The target is a DUF1491 family protein from Alphaproteobacteria.

Target sequence: MSEPRLKSEIWVKAHIRICMVAGAYAVVVRKGDPDAGDILLKLNDLAGGFEVLARATDAKGARVWLRVTGPAPVKEADAEAAIARRLSRDPDLWVIEIEDRARRAFLGDPIADTSLPPGGALR

Starting binder: MSEKLKKKGEELDKIAFKLLEKLEKKFPNQAGDLQTLYYGFAKEKNTMPDEALEIAEIFIKFAEQLDPNDKIFKKLKKVFYS

Predicted structure:
Amino acid sequence: MSEPRLKSEIWVKAHIRICMVAGAYAVVVRKGDPDAGDILLKLNDLAGGFEVLARATDAKGARVWLRVTGPAPVKEADAEAAIARRLSRDPDLWVIEIEDRARRAFLGDPIADTSLPPGGALR
Amino acid sequence: MSEKLKKKGEELDKIAFKLLEKLEKKFPNQAGDLQTLYYGFAKEKNTMPDEALEIAEIFIKFAEQLDPNDKIFKKLKKVFYS
């Protein structure tokens, strides 16, 4: 039997509280589906650097947050392009922006960088 | 009463933390969601008690779905609804 998952709206509300208590300003930039909408985090370091995190599953089947913008921060235009590409495929996404100089995301699941494709070969 | 609610919130926190520690090891794929719910409750239990208790109830219901027979869960549920 599959394990239960938390409703997206509840997760978002709890996560924003964690950020705000820690002194990191967090806001819903775009509301998604309250029950099952997936979540994008836009990390803003307040110095022109941005990262985007999305939920994913690693090769072992474990839940992770994937840094979809790669291992280094990008400019805002690149972060917005990454968000727009995902929104074009999934209009139910939530987008949350977190302002923090260290780009902290306050997450329980680990953060992973983009990995090599499965099987090693690209087409 | 404010003092009674504060004491209940502290008791809930102690039990919920023990349950979090147990469940996150048993259900590693749900650990992040469990942590988010627990810390959402614990960080706000004194400043926004009604909203914190709403999150605590969601934590309890989520824990029930994962392991309804756990003794720590049963104690937490009893304290919350008392």

Nothing here has been measured: all structures and outcomes are computed predictions.

What happens when binder Phe27 goes to Ile and Glu51 to Arg?

Prediction: The pair is deleterious, and the starting binder remains the parent sequence. Glu51, on helix 3, lies against target Arg17, while the loop residue Phe27 grazes target Glu3. The variant cannot be placed reliably on the target. Repulsion between the two arginines is a plausible cause, although the loop replacement may contribute.

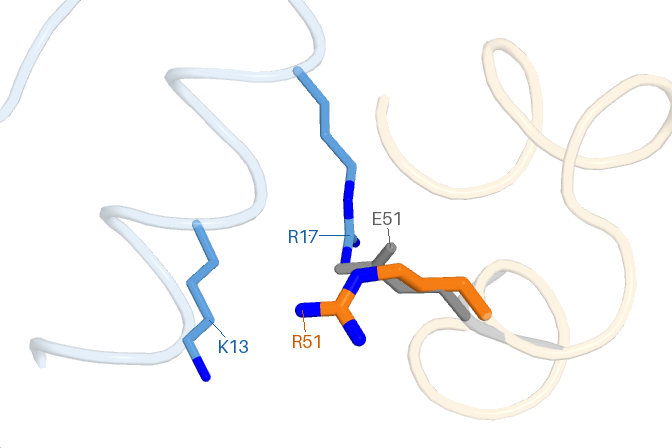
Glu51 to Arg overlaid on the parent's pose, with the old side chain gray, the new one orange, and target Lys13 and Arg17 blue. Only one of the repeated predictions is pictured each time, with dashes for its possible hydrogen bonds; some don't hold up in repeat predictions, and the text doesn't count them.

How does the binder respond to Lys6 to Arg and Gln30 to Glu?

Prediction: The effect is beneficial, and both replacements enter the parent sequence. Binder position 6, on helix 1, makes no lasting target contact in either form. On helix 2, Gln30 hydrogen-bonds to target Glu3, whereas Glu30 sets one negative charge beside another. These contacts do not explain the gain.

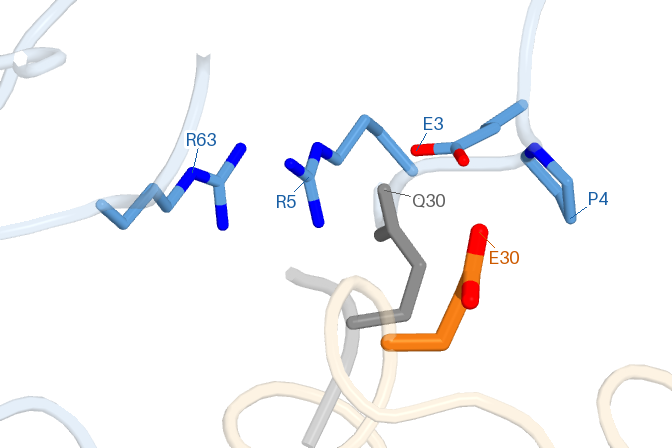
Gln30 to Glu, with target Glu3, Pro4, Arg5 and Arg63.

What about Met48 to Asp with Glu51 to Trp?

Prediction: This variant is strongly deleterious and is set aside. Met48 sits in a loop without steady target contact, and Glu51 rests on target Arg17. No dependable complex emerges, perhaps because a bulky, neutral ring is a poor substitute for an acid beside that arginine.

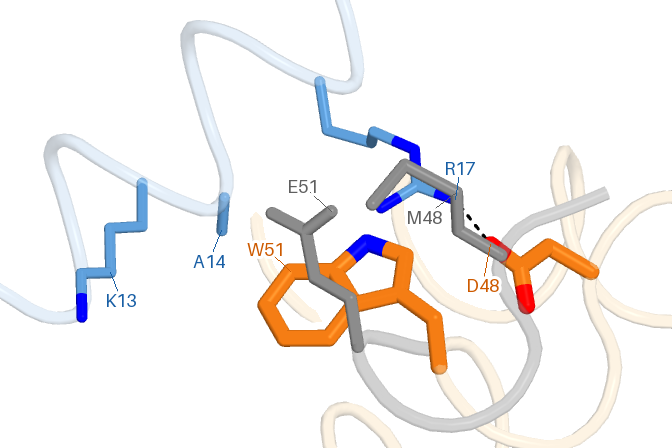
Met48 to Asp and Glu51 to Trp, with target Lys13, Ala14 and Arg17.

What follows from Phe41 to Glu and Ile58 to Val?

Prediction: Together they are strongly deleterious, so the parent sequence stands. Ile58, on helix 3, meets target Ile10, while Phe41, on helix 2, has no consistent target partner. The variant's placement is uncertain. Phe41 may support the binder's own fold, a job a charged side chain would do poorly.

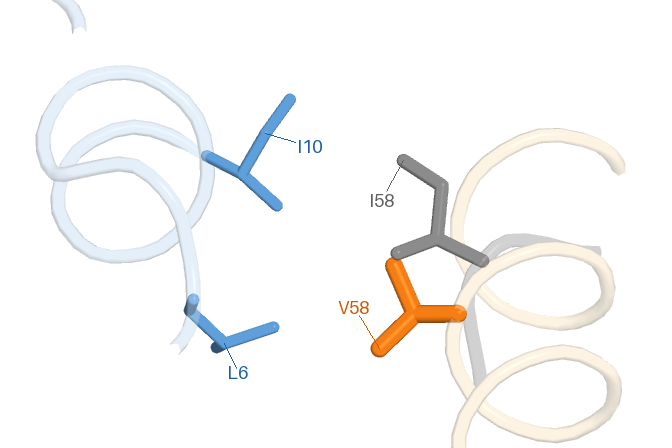
Ile58 to Val overlaid on the parent's pose, with target Leu6 and Ile10.

How do Gly40 to Asp and Phe41 to Glu fare together?

Prediction: They are strongly deleterious, and neither is kept. Gly40 lightly touches target Ala14, Arg17 and Ile18, and the variant has no well-defined binding position. Glycine lets helices approach closely, so an added side chain may crowd the target, though Glu41 could also be responsible.

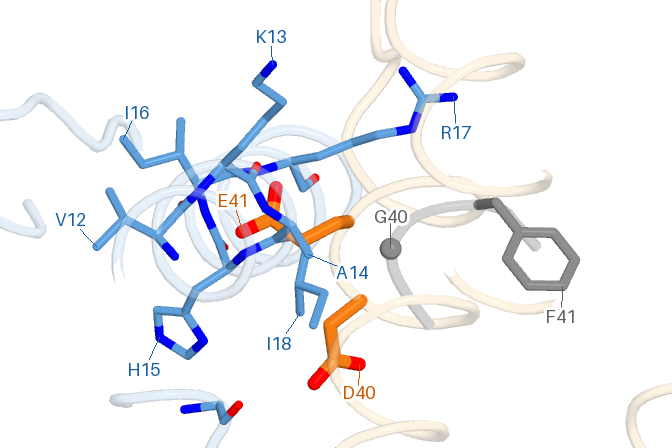
Gly40 to Asp and Phe41 to Glu overlaid on the parent's pose, with target residues including Ala14, Arg17 and Ile18.

What do Thr36 to Trp and Leu37 to Tyr do?

Prediction: The result is strongly deleterious, leaving the parent sequence unchanged. On helix 2, Thr36 nestles against target Trp11 and Ala14, and Leu37 against target Leu6. With two large aromatic side chains there, no reliable arrangement is found, which suggests that space is limited.

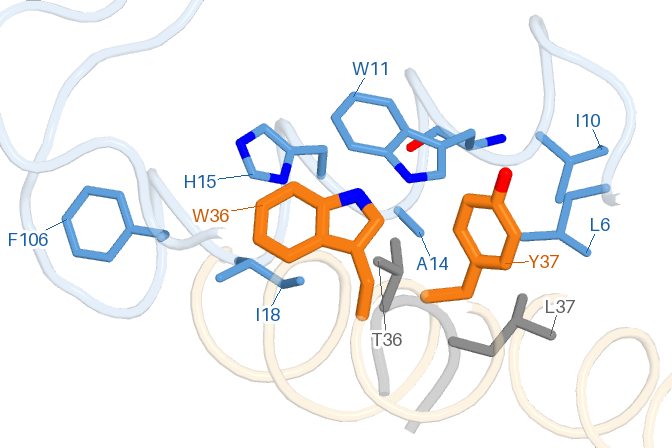
Thr36 to Trp and Leu37 to Tyr overlaid on the parent's pose, with target residues including Leu6, Trp11 and Ala14.

What if Thr36 to Trp is paired with Gln65 to Ile?

Prediction: This combination is strongly deleterious and is dropped. Gln65, on helix 3, only brushes target Pro4, whereas Thr36 sits against target Trp11 and Ala14. Both variants carrying Trp36 lack a trustworthy pose, which points to excess bulk there without isolating it.

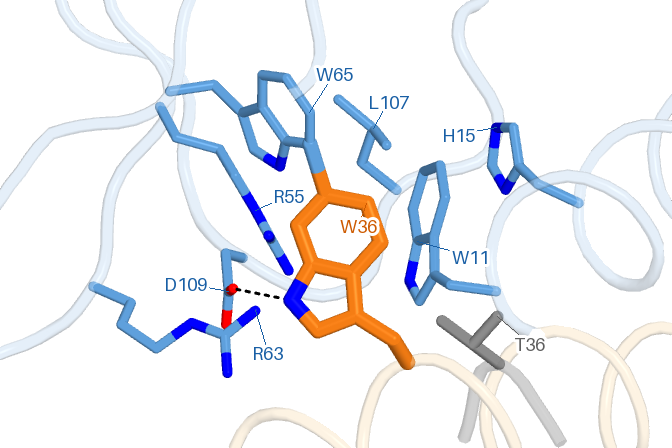
Thr36 to Trp, with target residues including Trp11, His15, Arg55 and Arg63.

What is the effect of Asn29 to Gln and Lys43 to Tyr?

Prediction: It is strongly deleterious, and the parent sequence is retained. These residues lie toward opposite ends of helix 2, where Asn29 has no persistent target contact and Lys43 just reaches target Val21. The variant's position is unresolved, and such light contacts do not account for so large a loss.

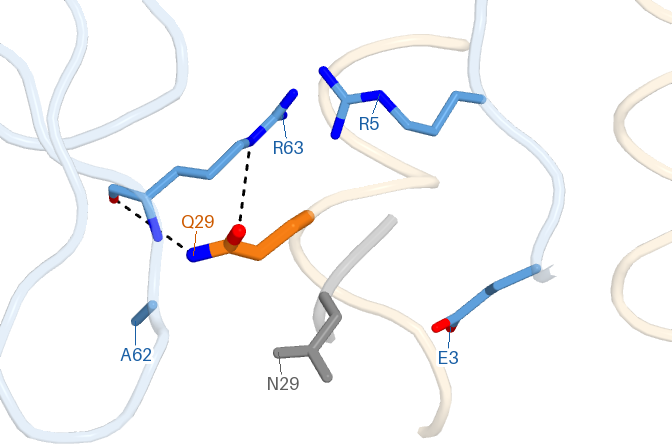
Asn29 to Gln, with target Glu3, Arg5, Ala62 and Arg63.

How does a variant with Phe41 to Asp and Ile58 to Phe compare?

Prediction: It is strongly deleterious and goes no further. Ile58's contact with target Ile10 gives way to an uncertain complex. The larger ring may crowd that spot, or an acid in place of Phe41 may unsettle the binder's fold, consistent with both Glu41 variants.

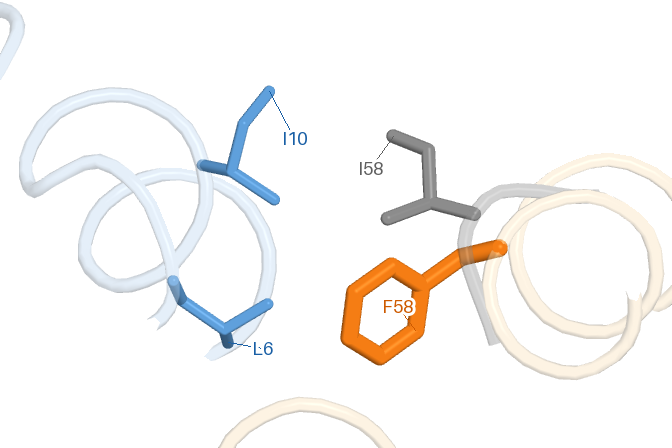
Ile58 to Phe overlaid on the parent's pose, with target Leu6 and Ile10.

What comes of Gln35 to Ser and Met48 to Ile?

Prediction: The pair is strongly deleterious and is not adopted. Gln35, on helix 2, leans on Gly108 in a target loop, while Met48 has no regular target partner. The variant finds no clear placement. Serine may be too short to reach, or the branched isoleucine may strain the binder's loop.

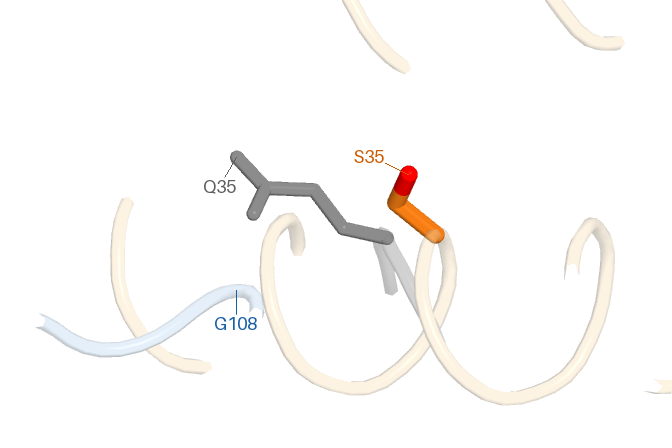
Gln35 to Ser overlaid on the parent's pose, with target Gly108.

What happens with Tyr39 to Leu and Ile58 to Leu?

Prediction: The outcome is strongly deleterious, so both are discarded. Tyr39, on helix 2, covers target Ile18, and Ile58 adjoins target Ile10. Leucine offers a hydrophobic surface at both sites, yet no convincing pose results, suggesting that shape matters at one or both.

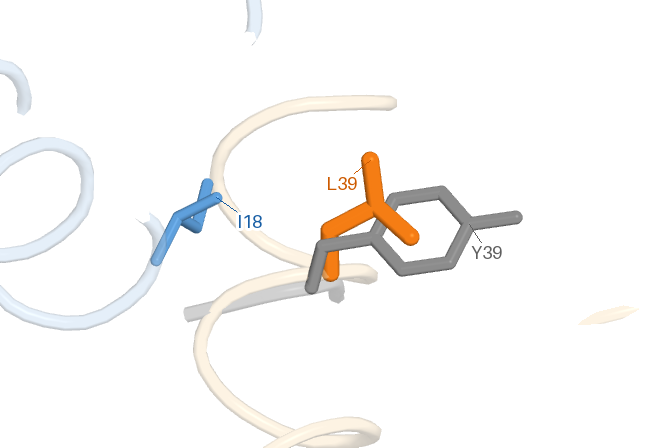
Tyr39 to Leu, with target Ile18.

How about Gly40 to Gln with Leu66 to Met?

Prediction: These replacements are strongly deleterious, and the parent sequence carries on. Leu66, on helix 3, contacts target Pro4, while Gly40 skims target Ala14, Arg17 and Ile18. The new contacts cannot be read with confidence. Crowding at position 40 would fit both this and the Asp40 variant, though neither changes it alone.

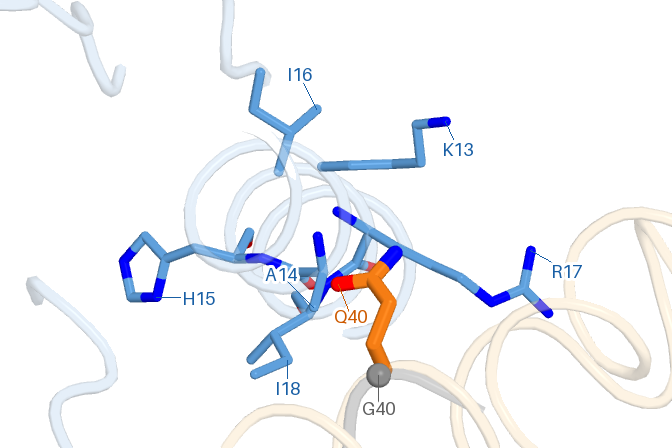
Gly40 to Gln overlaid on the parent's pose, with target Lys13 through Ile18.

What results from Glu44 to Leu and Glu51 to Asp?

Prediction: The variant is strongly deleterious and is left behind. Both glutamates engage target Arg17, Glu44 through a salt bridge from helix 2 and Glu51 by lying alongside it. No secure pose remains. Removing one charge while shortening the other side chain may leave the arginine without a well-placed acid.

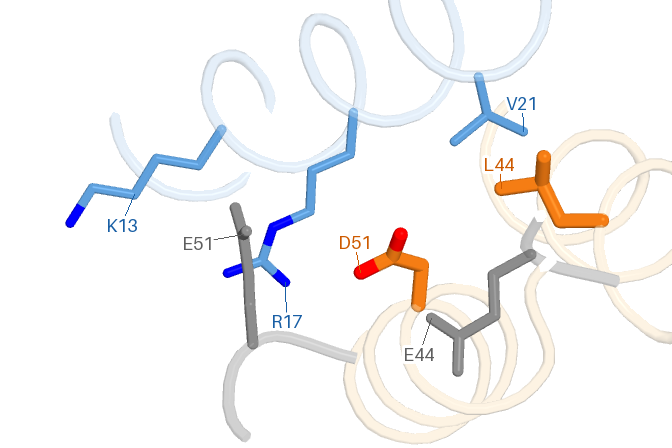
Glu44 to Leu and Glu51 to Asp, with target Lys13, Arg17 and Val21.

How do Leu37 to Ala and Ile58 to Gly fare together?

Prediction: They are strongly beneficial, and this variant becomes the parent sequence. Ala37 keeps the contact that leucine makes with target Leu6. Where Ile58 presses on target Ile10, Gly58 only grazes target Leu6 and Ile10. Elsewhere, binder Asp33 gains packing and a hydrogen bond with target Trp11, and binder Glu54 now meets target Ile10.

Less bulk may let the binder's helices settle closer to the target, bringing neighboring residues into play. That would fit the losses in variants with Tyr37 or with Val, Leu or Phe at 58, but the gain cannot be assigned to either replacement alone.

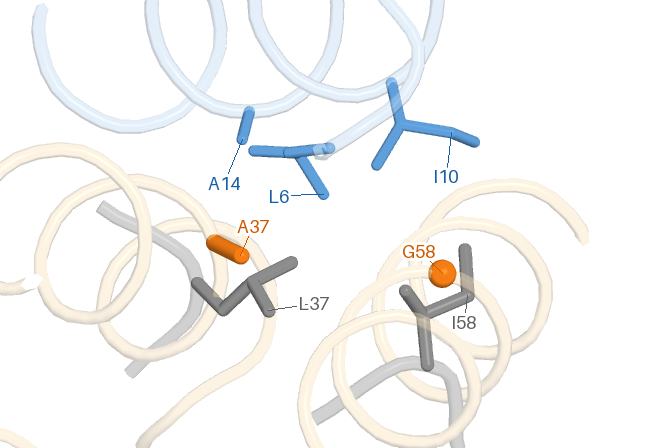
Leu37 to Ala and Ile58 to Gly, with target Leu6, Ile10 and Ala14.

What follows from Glu30 to Gln and Glu44 to Ile?

Prediction: The pair is beneficial, and both join the parent sequence. Neither glutamate holds a steady target contact beforehand. The restored Gln30 lightly touches target Glu3 and Pro4, and Ile44 lies against target Arg17. Binder Met48 also reaches that arginine, and binder Lys43 picks up target Ile18. In exchange, the binder loses the packing of Thr36 on target Ala14 and of Glu54 on target Ile10, along with a backbone hydrogen bond from Gly40 to target Arg17.

Arginine has a hydrocarbon stem that can suit a nonpolar neighbor. Isoleucine may exploit this while Glu51 stays available for the charged tip, an arrangement the variant with Leu44 and Asp51 lacks. The two replacements' separate contributions are unknown.

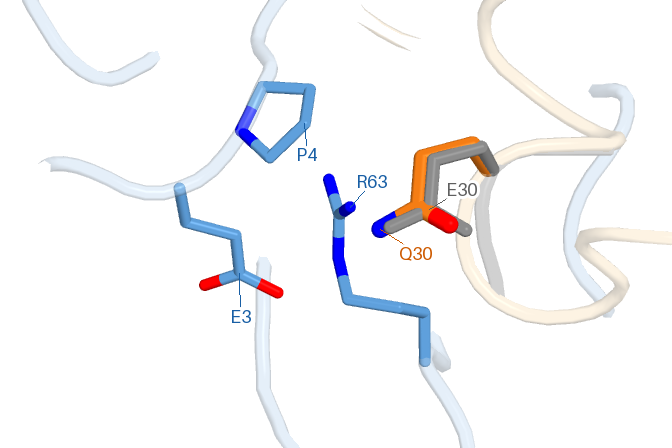
Glu30 to Gln, with target Glu3, Pro4 and Arg63.

What do Glu54 to Leu and Gln65 to Met do?

Prediction: Their effect is about neutral, and the parent sequence stays as it is. Glu54, on helix 3, rests against target Lys13 and forms a salt bridge with it, whereas Leu54 merely brushes target Ile10. Met65 contacts target Pro4, as glutamine does. Either the salt bridge adds little, or methionine offsets its loss.

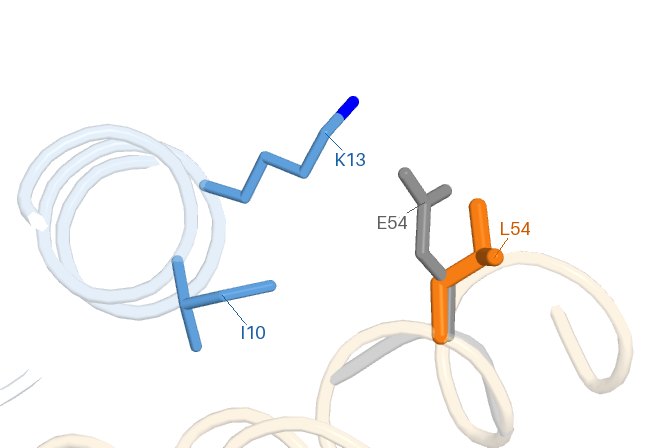
Glu54 to Leu, with target Ile10 and Lys13.

What happens with Tyr39 to Val and Lys43 to Val?

Prediction: This variant is strongly deleterious and is not carried forward. Val39 retains the contact with target Ile18 and adds target Ala14, but Val43 loses lysine's hold on target Ile18 and Val21. Binder Thr36 gains contact with target Ala14 and Ile18, and binder Glu54 with target Ile10, while binder Ile44 and Glu51 both stop packing against target Arg17. The short valines may shift the binder away from that arginine, at a cost the added contacts do not repay.

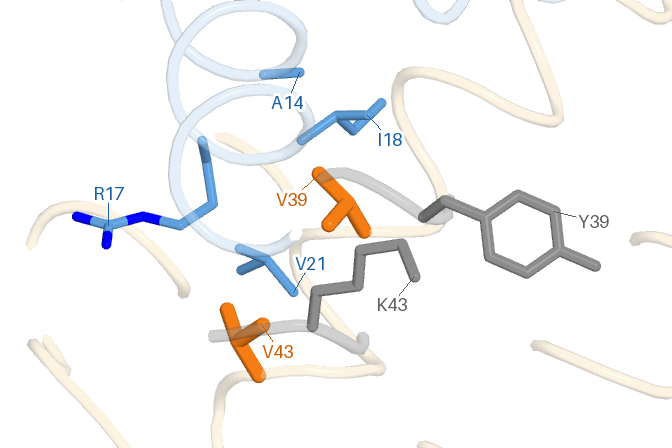
Tyr39 to Val and Lys43 to Val, with target Ala14, Arg17, Ile18 and Val21.

The best design overall differs from the start by Lys6 to Arg, Leu37 to Ala, Glu44 to Ile and Ile58 to Gly. Together these are predicted to be strongly beneficial, and the interface is modelled with confidence.

Final binder: MSEKLRKKGEELDKIAFKLLEKLEKKFPNQAGDLQTAYYGFAKIKNTMPDEALEIAEGFIKFAEQLDPNDKIFKKLKKVFYS

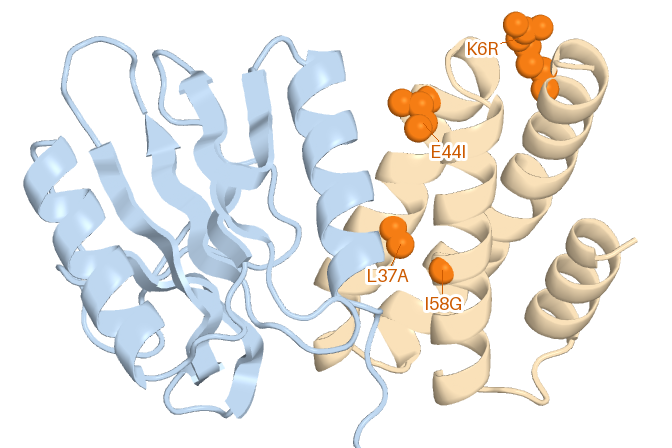
The final complex, with the target pale blue, the binder pale orange, and side chains that differ from the start as orange spheres.

Against this target, the predictions favor an interface built on binder helices 2 and 3, with small residues where the surfaces appear tight: Ala37 and Gly58 together facing target Leu6 and Ile10, glycine at 40, and a compact Thr36 beside target Trp11 and His15. Longer side chains, Tyr39 and Lys43, reach target Ile18, with the lysine extending to target Val21. Target Arg17 is best served by nonpolar Ile44 and Met48 plus a salt bridge from Glu51.

Other binder contacts complete the modelled site, though their individual worth is untested. Asp33 pairs with target Arg55 and Arg63, Asn29 hydrogen-bonds to target Gly61 and Arg63, Ile55 meets target Lys13 and Ala14, and Phe62, Gln65 and Leu66 gather around target Pro4. Binder positions 54 and 65 appear to tolerate some change.

With the caution that every replacement comes in a pair, the predictions favor avoiding large aromatics at binder positions 36, 37 and 58, added side chains at 40, acids at 41, shorter residues at 39 and 43, and the loss of glutamate at 51.